Designing a minibinder for the Jembrana disease virus RNase H domain

How can a small protein grip a surface that mixes oily side chains with charged ones? Covering the oily groups is favorable, but every polar group taken out of water needs a new partner. Our target, the RNase H type-1 domain of the Jembrana disease virus Gag-Pol polyprotein, poses this problem across helices, strands and loops.

The target sequence: IERYPTYYTDGGKKGSKAAAAYWREGKIRREVFPGTNQQAELKAVLMALQDGPAKMNIITDSRYAFEGMREEPETWGREGLWKEIGEELRRKEYVGVSWVPGHKGIGGNTEVDQEVQKALQ

The starting binder, 84 residues long: MRRYADGVRVARIEEFRRSEPRGILVLRLTFVDDRGETAVAELAVFREVEPDAPPAAFDEDSIREDIERFRRNVAALLAARRRR

In silico complex, binder last:
């Protein structure tokens, strides 16, 4: 029983092409851009924050995104996607970010991974 | 009344707290299954903090719900590892 909506985020890179996506209950948003894998992971989180309600959850298997978000906000506010993420968090009443070690078998994570891979083809 | 059919329970909750200028709560959760296999998950909760507001308060019911969501996610991961 989920009190707040949960967004599964993922990002990836193939060559110079990066893709970011989120998935929630069949709704998908994805974007392709020239960038790094780390930028894709952050962009996916940003898109979920932009589209999600004031109270929401994010699930990521990205150590980079999770470790960065748990640091002091001052380290975020001066650079690109981190600055945008910080700005979106100011509009939130509750954002839970979950990180778990692991690789596959979670349905929502499987769905968003497939969308990233399709976008990178 | 609710039972954990997947056999996974919360073994430990470690609380780290950082709250300026925004309210943030960081928890590290250790889960264990019925075979003694463990997994660790981390939760970071963000709250808006107004300049004149009292110190950030975190809704205990929402945090409990998030821990249960983590537990279910960990149970799925541990089940997937068993199938390998």
């Amino acid at each position: 029983i989920e009190r707040y909506p949960t967004y599964y985020t993922d990002g990836g890179k193939k060559g110079s092409k990066a893709a970011a996506a989120y998935w929630r209950e069949g709704k998908i948003r994805r974007e392709v851009f020239p960038g790094t894998n780390q930028q894709a992971e952050l962009k996916a989180v940003l898109m979920a924050l932009q589209d999600g309600p004031a109270k929401m959850n994010i699930i990521t298997d990205s150590r980079y995104a999770f470790e960065g978000m748990r640091e002091e906000p001052e380290t975020w506010g001066r650079e690109g996607l981190w600055k945008e993420i910080g700005e979106e968090l100011r509009r939130k009443e509750y954002v839970g970010v979950s990180w778990v070690p692991g690789h596959k078998g979670i349905g929502g994570n499987t769905e968003v991974d497939q969308e990233v891979q399709k976008a990178l083809q | 009344m609710r039972r954990y059919a997947d056999g996974v329970r919360v073994a430990r909750i470690e609380e780290f707290r950082r709250s300026e200028p925004r309210g943030i709560l960081v928890l590290r959760l250790t889960f264990v299954d019925d075979r003694g296999e463990t997994a660790v998950a981390e939760l970071a909760v963000f709250r808006e903090v107004e300049p004149d507001a009292p110190p950030a308060a975190f809704d205990e019911d929402s945090i409990r719900e998030d821990i249960e969501r983590f537990r279910r996610n960990v149970a799925a991961l541990l089940a997937a590892r068993r199938r390998r």

Nothing here is measured in a laboratory: the structures and the outcomes are all computed predictions. Each trial mutates the best design so far and is compared with it, and only improvements are carried forward.

What does changing glutamate 42 to glutamine do to the strength of the complex? It is predicted to weaken it. The mutation removes a negative charge from the binder's third strand, but neither version can be placed reliably on the target, so no contact explains the result.

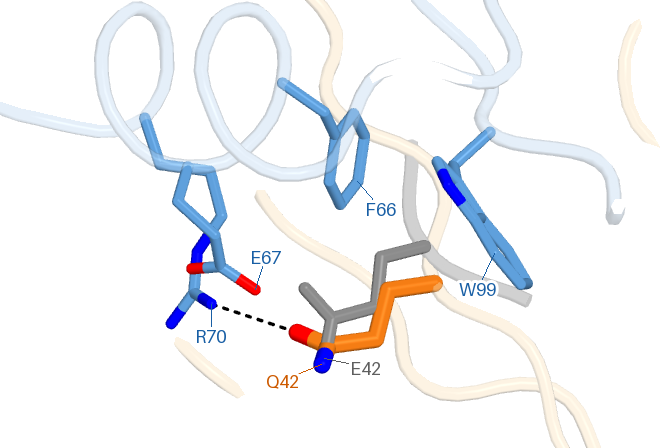
Glutamate 42 to glutamine, with the old side chain gray, the new one orange, and target Phe66, Glu67, Arg70 and Trp99 blue. Only one of the repeated predictions is pictured each time, with dashes for its possible hydrogen bonds; the discussion ignores those that don't recur across predictions.

Does affinity improve if we change glutamate 48 to arginine, serine 62 to alanine and aspartate 66 to glutamine? Yes, predicted affinity improves greatly, and we keep all three. The binder now has a credible position on the target. Its loop residue Arg48 hydrogen-bonds to the backbone of target Arg91 and Glu93. On its first helix, Ala62 rests against target Tyr4 and Tyr94, and Gln66 hydrogen-bonds to target Asn57. Shedding negative charge may make this face easier to bury, but we cannot credit any one mutation.

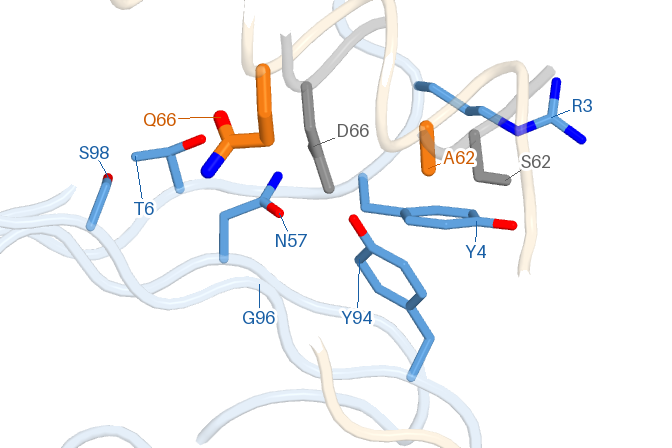
Aspartate 66 to glutamine and serine 62 to alanine, with target Tyr4, Asn57 and Tyr94.

How does predicted affinity respond to phenylalanine 46 to leucine, glutamate 65 to glutamine and phenylalanine 70 to tyrosine? It holds steady. On the binder's third strand, Leu46 keeps the backbone bond to target Val95 but no longer reaches target Met69 or Val97. On the helix, Gln65 and Tyr70 add hydrogen bonds to the target backbone at Ile1 and Trp99, respectively. Gains and losses may cancel.

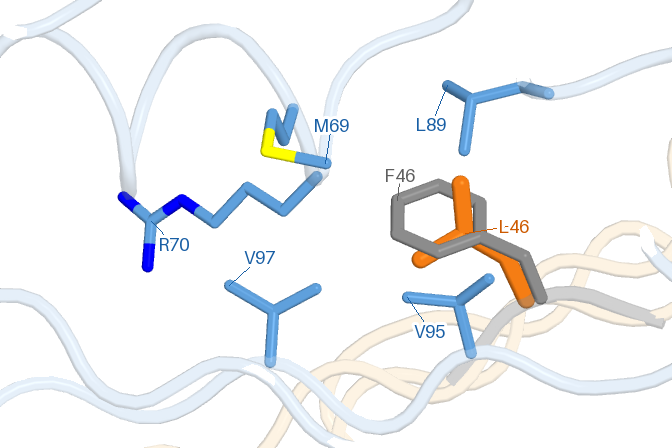
Phenylalanine 46 to leucine, with target Met69, Leu89, Val95 and Val97.

True or false: leucine 77 to glutamate changes binding very little? True, in the prediction. This helix position gives up contact with target Pro101 and Lys104 for a hydrogen bond to target His103, apparently an even trade.

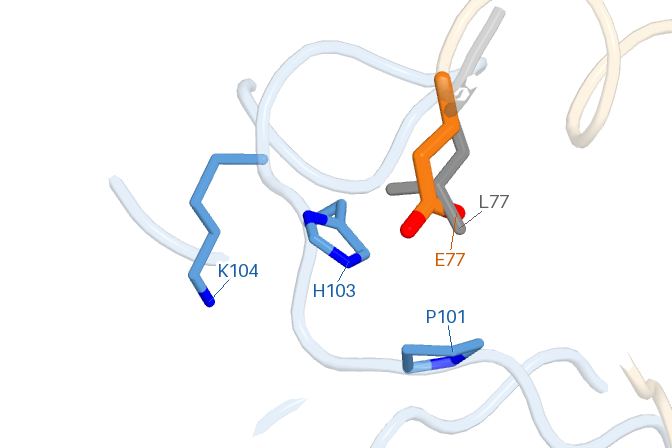
Leucine 77 to glutamate, with target Pro101, His103 and Lys104.

Would phenylalanine 16 to leucine help or hurt the modelled interaction? Neither, really. From the binder's first strand, either side chain only grazes target Arg70, so the ring probably has little to contribute.

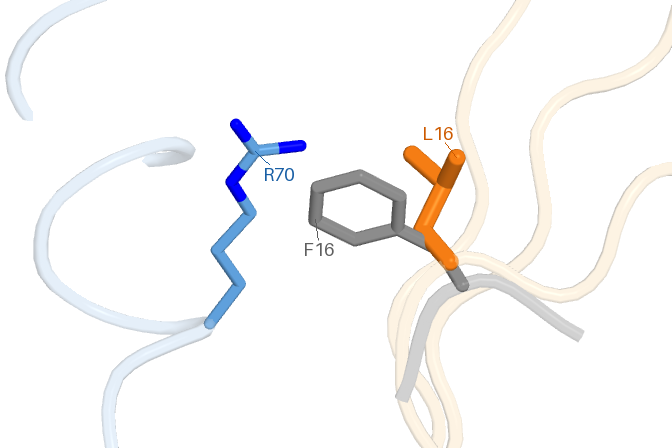
Phenylalanine 16 to leucine, with target Arg70.

Would alanine 62 to valine make a stronger or a weaker candidate? Probably weaker, though the prediction leaves some doubt. Valine still meets target Tyr4 and Tyr94 and adds target Arg3, but binder Asp59 loses its hold on both tyrosines. The branched side chain may crowd that neighbor out.

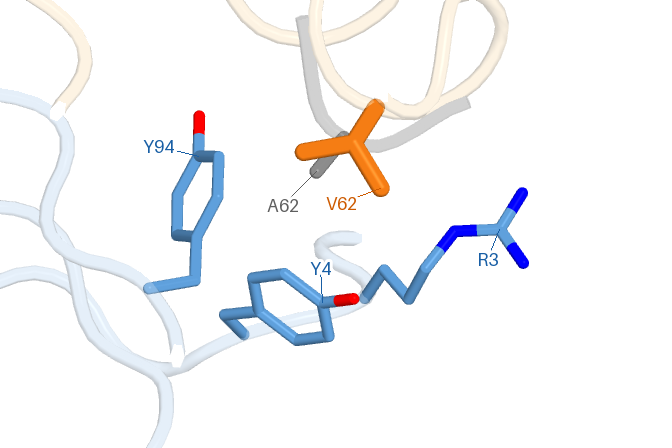
Alanine 62 to valine, with target Arg3, Tyr4 and Tyr94.

What does arginine 22 to asparagine do to the computed strength of the complex? Nothing notable. This binder loop exchanges a salt bridge with target Glu72 for a hydrogen bond, while binder Arg17 picks up contacts with target Glu71 and Glu72, which may compensate.

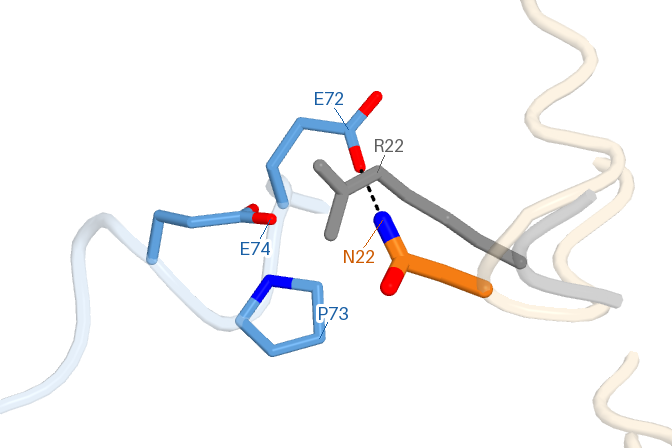
Arginine 22 to asparagine, with target Glu72, Pro73 and Glu74.

Can you tell whether alanine 44 to isoleucine, glutamate 65 to tyrosine and asparagine 73 to tyrosine improve affinity? They do not; predicted affinity is steady. Binder Ile44, on the third strand, gains target Met69 and Val97, and binder Tyr73, on the helix, gains target Val100 and Pro101. Position 65, however, loses its hydrogen bond to the backbone of target Arg3. More packing need not make a better design.

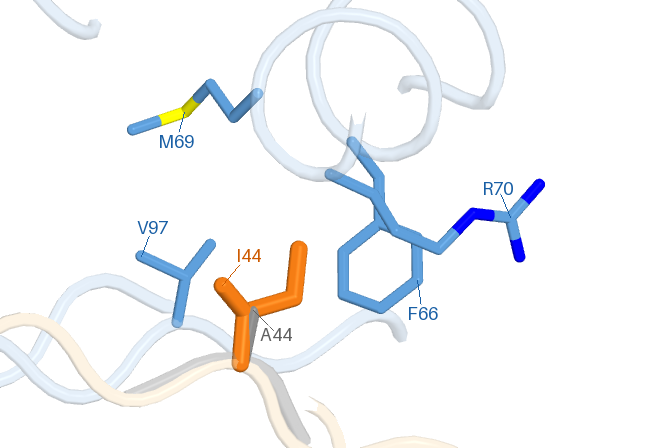
Alanine 44 to isoleucine, with target Phe66, Met69, Arg70 and Val97.

What happens to predicted affinity with alanine 44 to glutamine? It stays level. Glutamine adds a hydrogen bond to the backbone of target Phe66. Like alanine and isoleucine, it pairs its own backbone with target Val97, which may be why the side chain matters little.

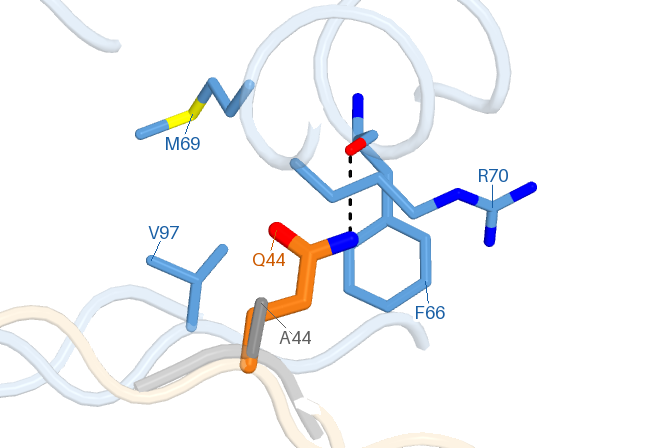
Alanine 44 to glutamine, with target Phe66, Arg70 and Val97.

Is it true that leucine 43 to alanine, glutamate 65 to alanine and arginine 69 to glutamine leave binding much the same? No, predicted binding deteriorates. On the binder's helix, Arg69 makes a salt bridge with target Glu2 and a hydrogen bond to target Thr6, and glutamine makes neither. Ala65 cannot hydrogen-bond through its side chain to target Arg3, and Ala43, on the strand, loses target Gly96. Any of these losses could contribute.

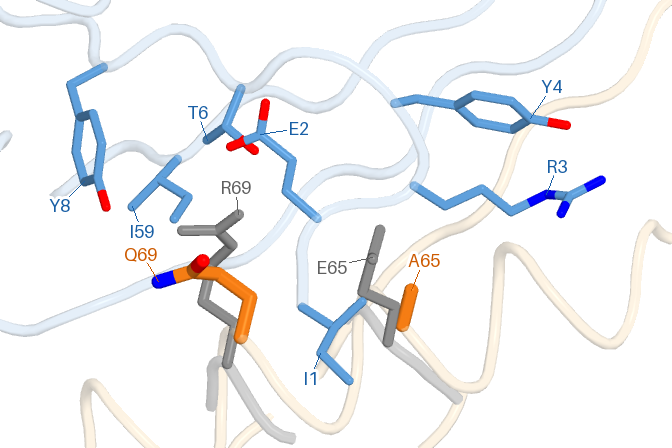
Glutamate 65 to alanine and arginine 69 to glutamine, with target Glu2, Arg3, Thr6 and Ile59.

Does aspartate 59 to valine help or hurt? It hurts the predicted interaction. From a binder loop, aspartate hydrogen-bonds to target Tyr4 and lies against target Tyr94. Valine has no polar side chain to offer and finds no lasting contact, which likely explains the drop.

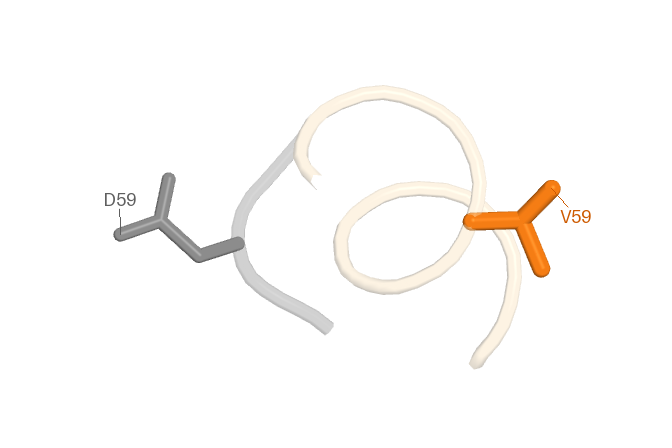
Aspartate 59 to valine, with the old binder laid onto the new pose.

Is the candidate stronger or weaker with phenylalanine 70 to tyrosine alone? Stronger, by prediction, and it becomes the best design so far. The residue stays against target Ser98 and trades packing with target Trp99 for a hydrogen bond to its backbone. This spot may suit a bare phenyl ring poorly. In the earlier combination, the accompanying mutations apparently mask the benefit.

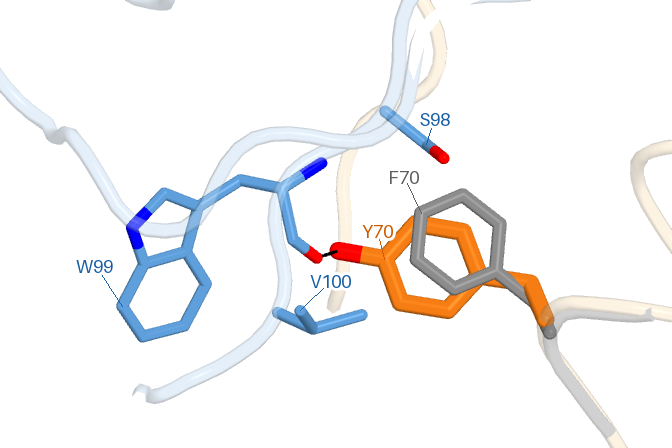
Phenylalanine 70 to tyrosine, with target Ser98, Trp99 and Val100.

What does asparagine 73 to leucine do to the complex? Its predicted strength hardly moves. Leucine keeps contact with target Ile106 and adds target Val100, but polar contacts lapse elsewhere, including the bond from binder Asp59 to target Tyr4.

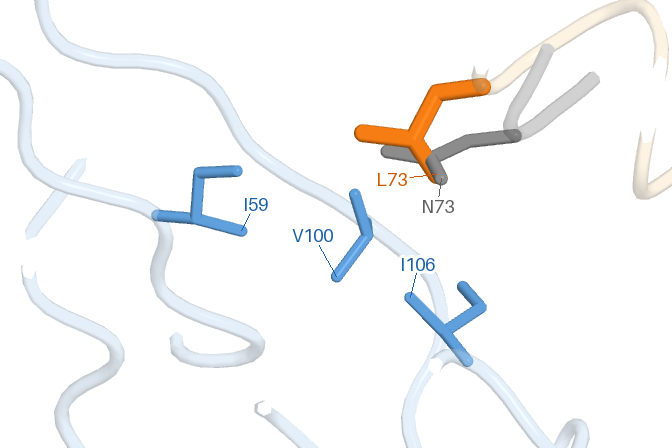
Asparagine 73 to leucine, with target Ile59, Val100 and Ile106.

Do leucine 43 to asparagine, asparagine 73 to tyrosine and leucine 77 to glutamine improve affinity? No, predicted affinity drops sharply. Binder Asn43 and Tyr73 gain hydrogen bonds to target Ser98 and Asn109, respectively, but Gln77 only skims the loop where leucine rests against target Pro101, Lys104 and Ile106. Lost packing may matter, as may asparagine's poor fit to strands. Yet glutamate is tolerated at position 77, so the cause remains unresolved.

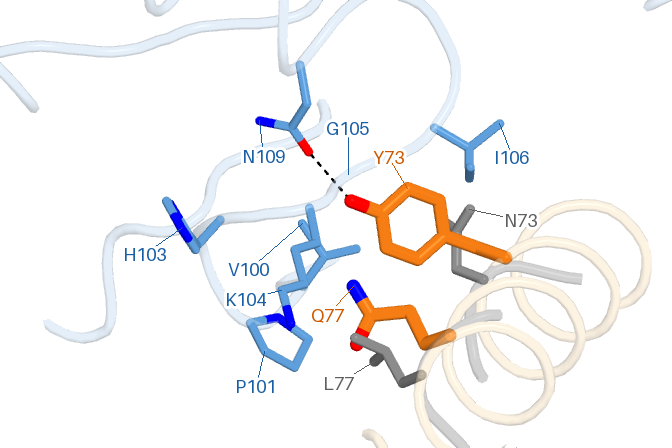
Asparagine 73 to tyrosine and leucine 77 to glutamine, with target Pro101, Lys104, Ile106 and Asn109.

Where does predicted affinity go with glutamate 42 to histidine, alanine 62 to tryptophan and glutamine 66 to asparagine? It falls. Binder His42 replaces a salt bridge to target Arg70 with a hydrogen bond, Trp62 spreads onto target Lys55 through Asn57, and Asn66 hydrogen-bonds to target Asn57. Lost charge at 42 and added bulk at 62 both echo earlier trials, though neither is isolated here.

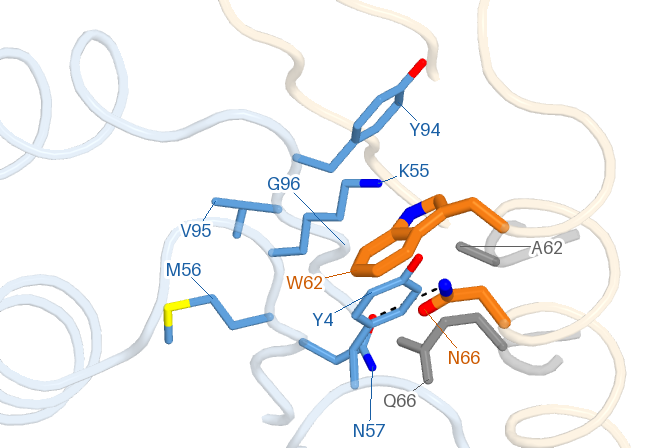
Alanine 62 to tryptophan and glutamine 66 to asparagine, with target Tyr4, Lys55, Asn57 and Tyr94.

True or false: tyrosine 70 to isoleucine makes little difference? False; predicted binding improves, and we keep the mutation. Isoleucine still touches target Ser98 but gives up the hydrogen bond to target Trp99, so that bond is dispensable. Meanwhile binder Glu42 gains a backbone bond with target Trp99 and a salt bridge with target Arg63. Perhaps a smaller side chain than either ring lets the strand settle closer.

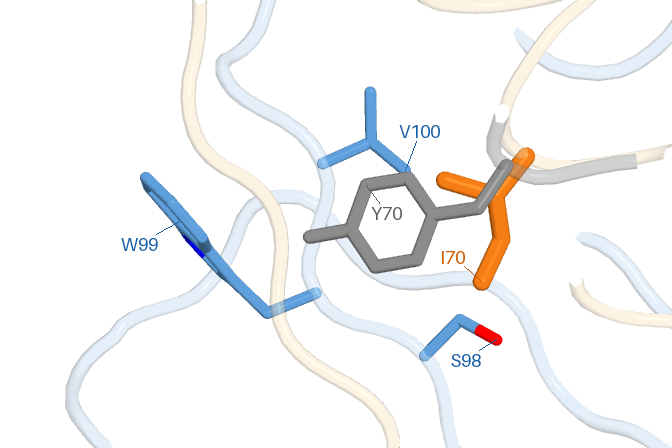
Tyrosine 70 to isoleucine, with target Ser98, Trp99 and Val100.

Would phenylalanine 46 to leucine, on its own, help or hurt? Neither, according to the prediction. Leucine loses target Met69, Trp76 and Val97 but retains target Leu89 and Val95, including the backbone bond. That smaller nonpolar footprint seems sufficient.

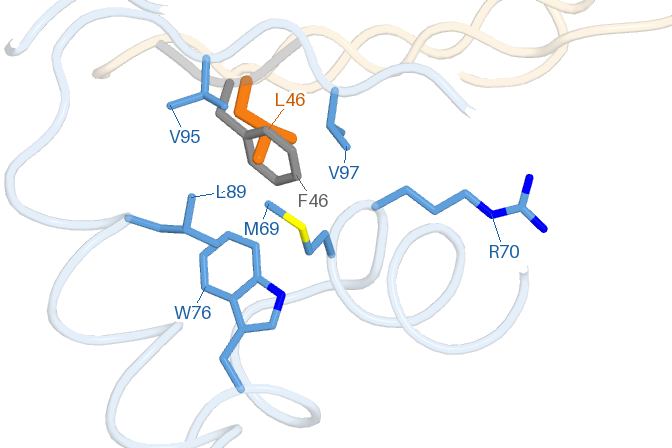
Phenylalanine 46 to leucine, with target Met69, Trp76, Leu89 and Val95.

Should we expect a stronger or a weaker binder from asparagine 73 to lysine? Neither; it is predicted to be equivalent. Asparagine only brushes the target here, whereas lysine reaches target Tyr8 and Ile59 and hydrogen-bonds to target Asn109. Binder Ala76 and Leu77 lose contacts, possibly offsetting this.

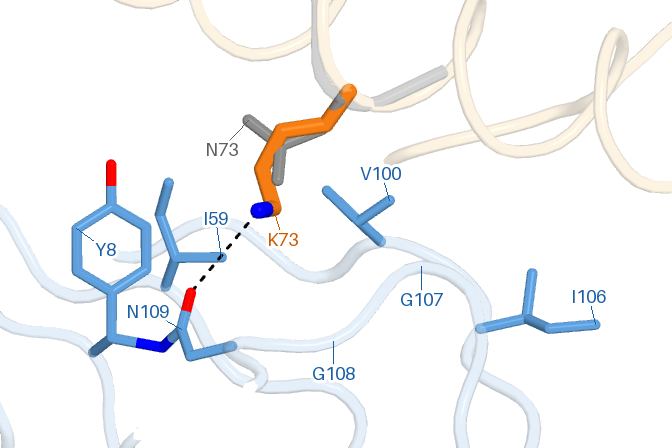
Asparagine 73 to lysine, with target Tyr8, Ile59 and Asn109.

What does isoleucine 24 to tryptophan do to the strength of the complex? It weakens the modelled complex. Isoleucine, on the binder's second strand, has no consistent target partner. Tryptophan bonds to the target backbone and reaches a patch including target Met69, Trp76, Leu89 and Val97, while binder Phe46 loses target Met69 and Val97. Since leucine at 46 gives those up harmlessly, crowding by the large ring is a likelier cause than that loss alone.

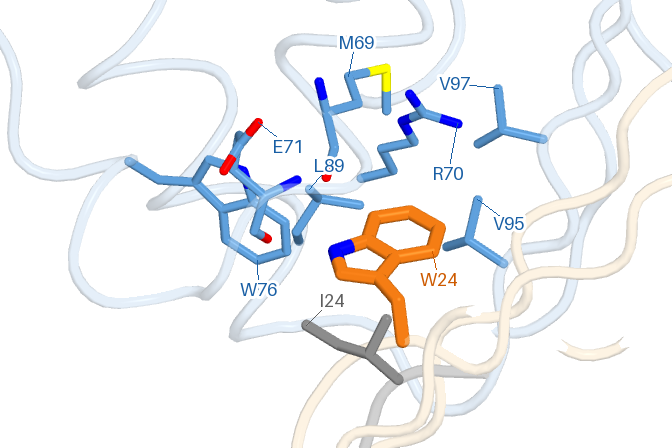
Isoleucine 24 to tryptophan, with target Met69, Trp76, Leu89 and Val97.

The best design overall carries glutamate 48 to arginine, serine 62 to alanine, aspartate 66 to glutamine and phenylalanine 70 to isoleucine. It has a confidently modelled interface and is predicted to bind far better than the start.

Its sequence: MRRYADGVRVARIEEFRRSEPRGILVLRLTFVDDRGETAVAELAVFRRVEPDAPPAAFDEDAIREQIERIRRNVAALLAARRRR

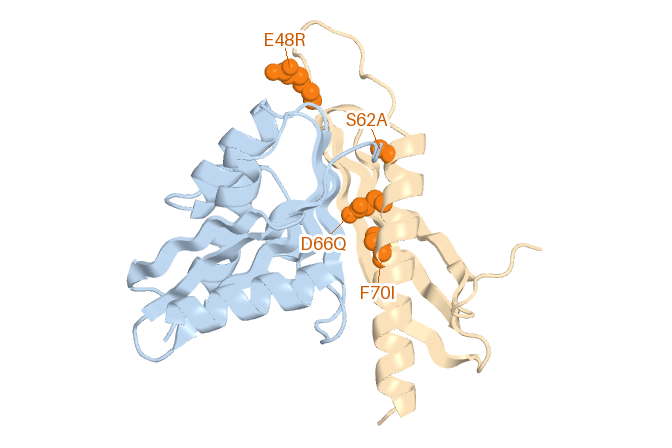
The final complex, with the target pale blue, the binder pale orange and side chains that differ from the start as orange spheres.

So what does this target want? The predictions favor a binder strand whose backbone at positions 42, 44 and 46 pairs with target Trp99, Val97 and Val95. Along it, they favor glutamate at 42, facing target Arg63 and Arg70, and a nonpolar residue, phenylalanine or leucine, at 46. Beside target Tyr4 and Tyr94 they favor aspartate at 59 and a small alanine at 62, and against target Ser98 they prefer isoleucine at 70 to either ring tried. Binder Arg48, Gln66, Glu65 and Arg69 supply polar contacts, though their support comes only from grouped mutations.

Binder positions 16, 22, 44 and 73 accept some variety without predicted gain. What the predictions discourage is bulk at 24 and probably 62, removing the acid at 42 or 59, and trimming 43, 65 and 69 together. A new contact is worth having only if it outweighs those it displaces.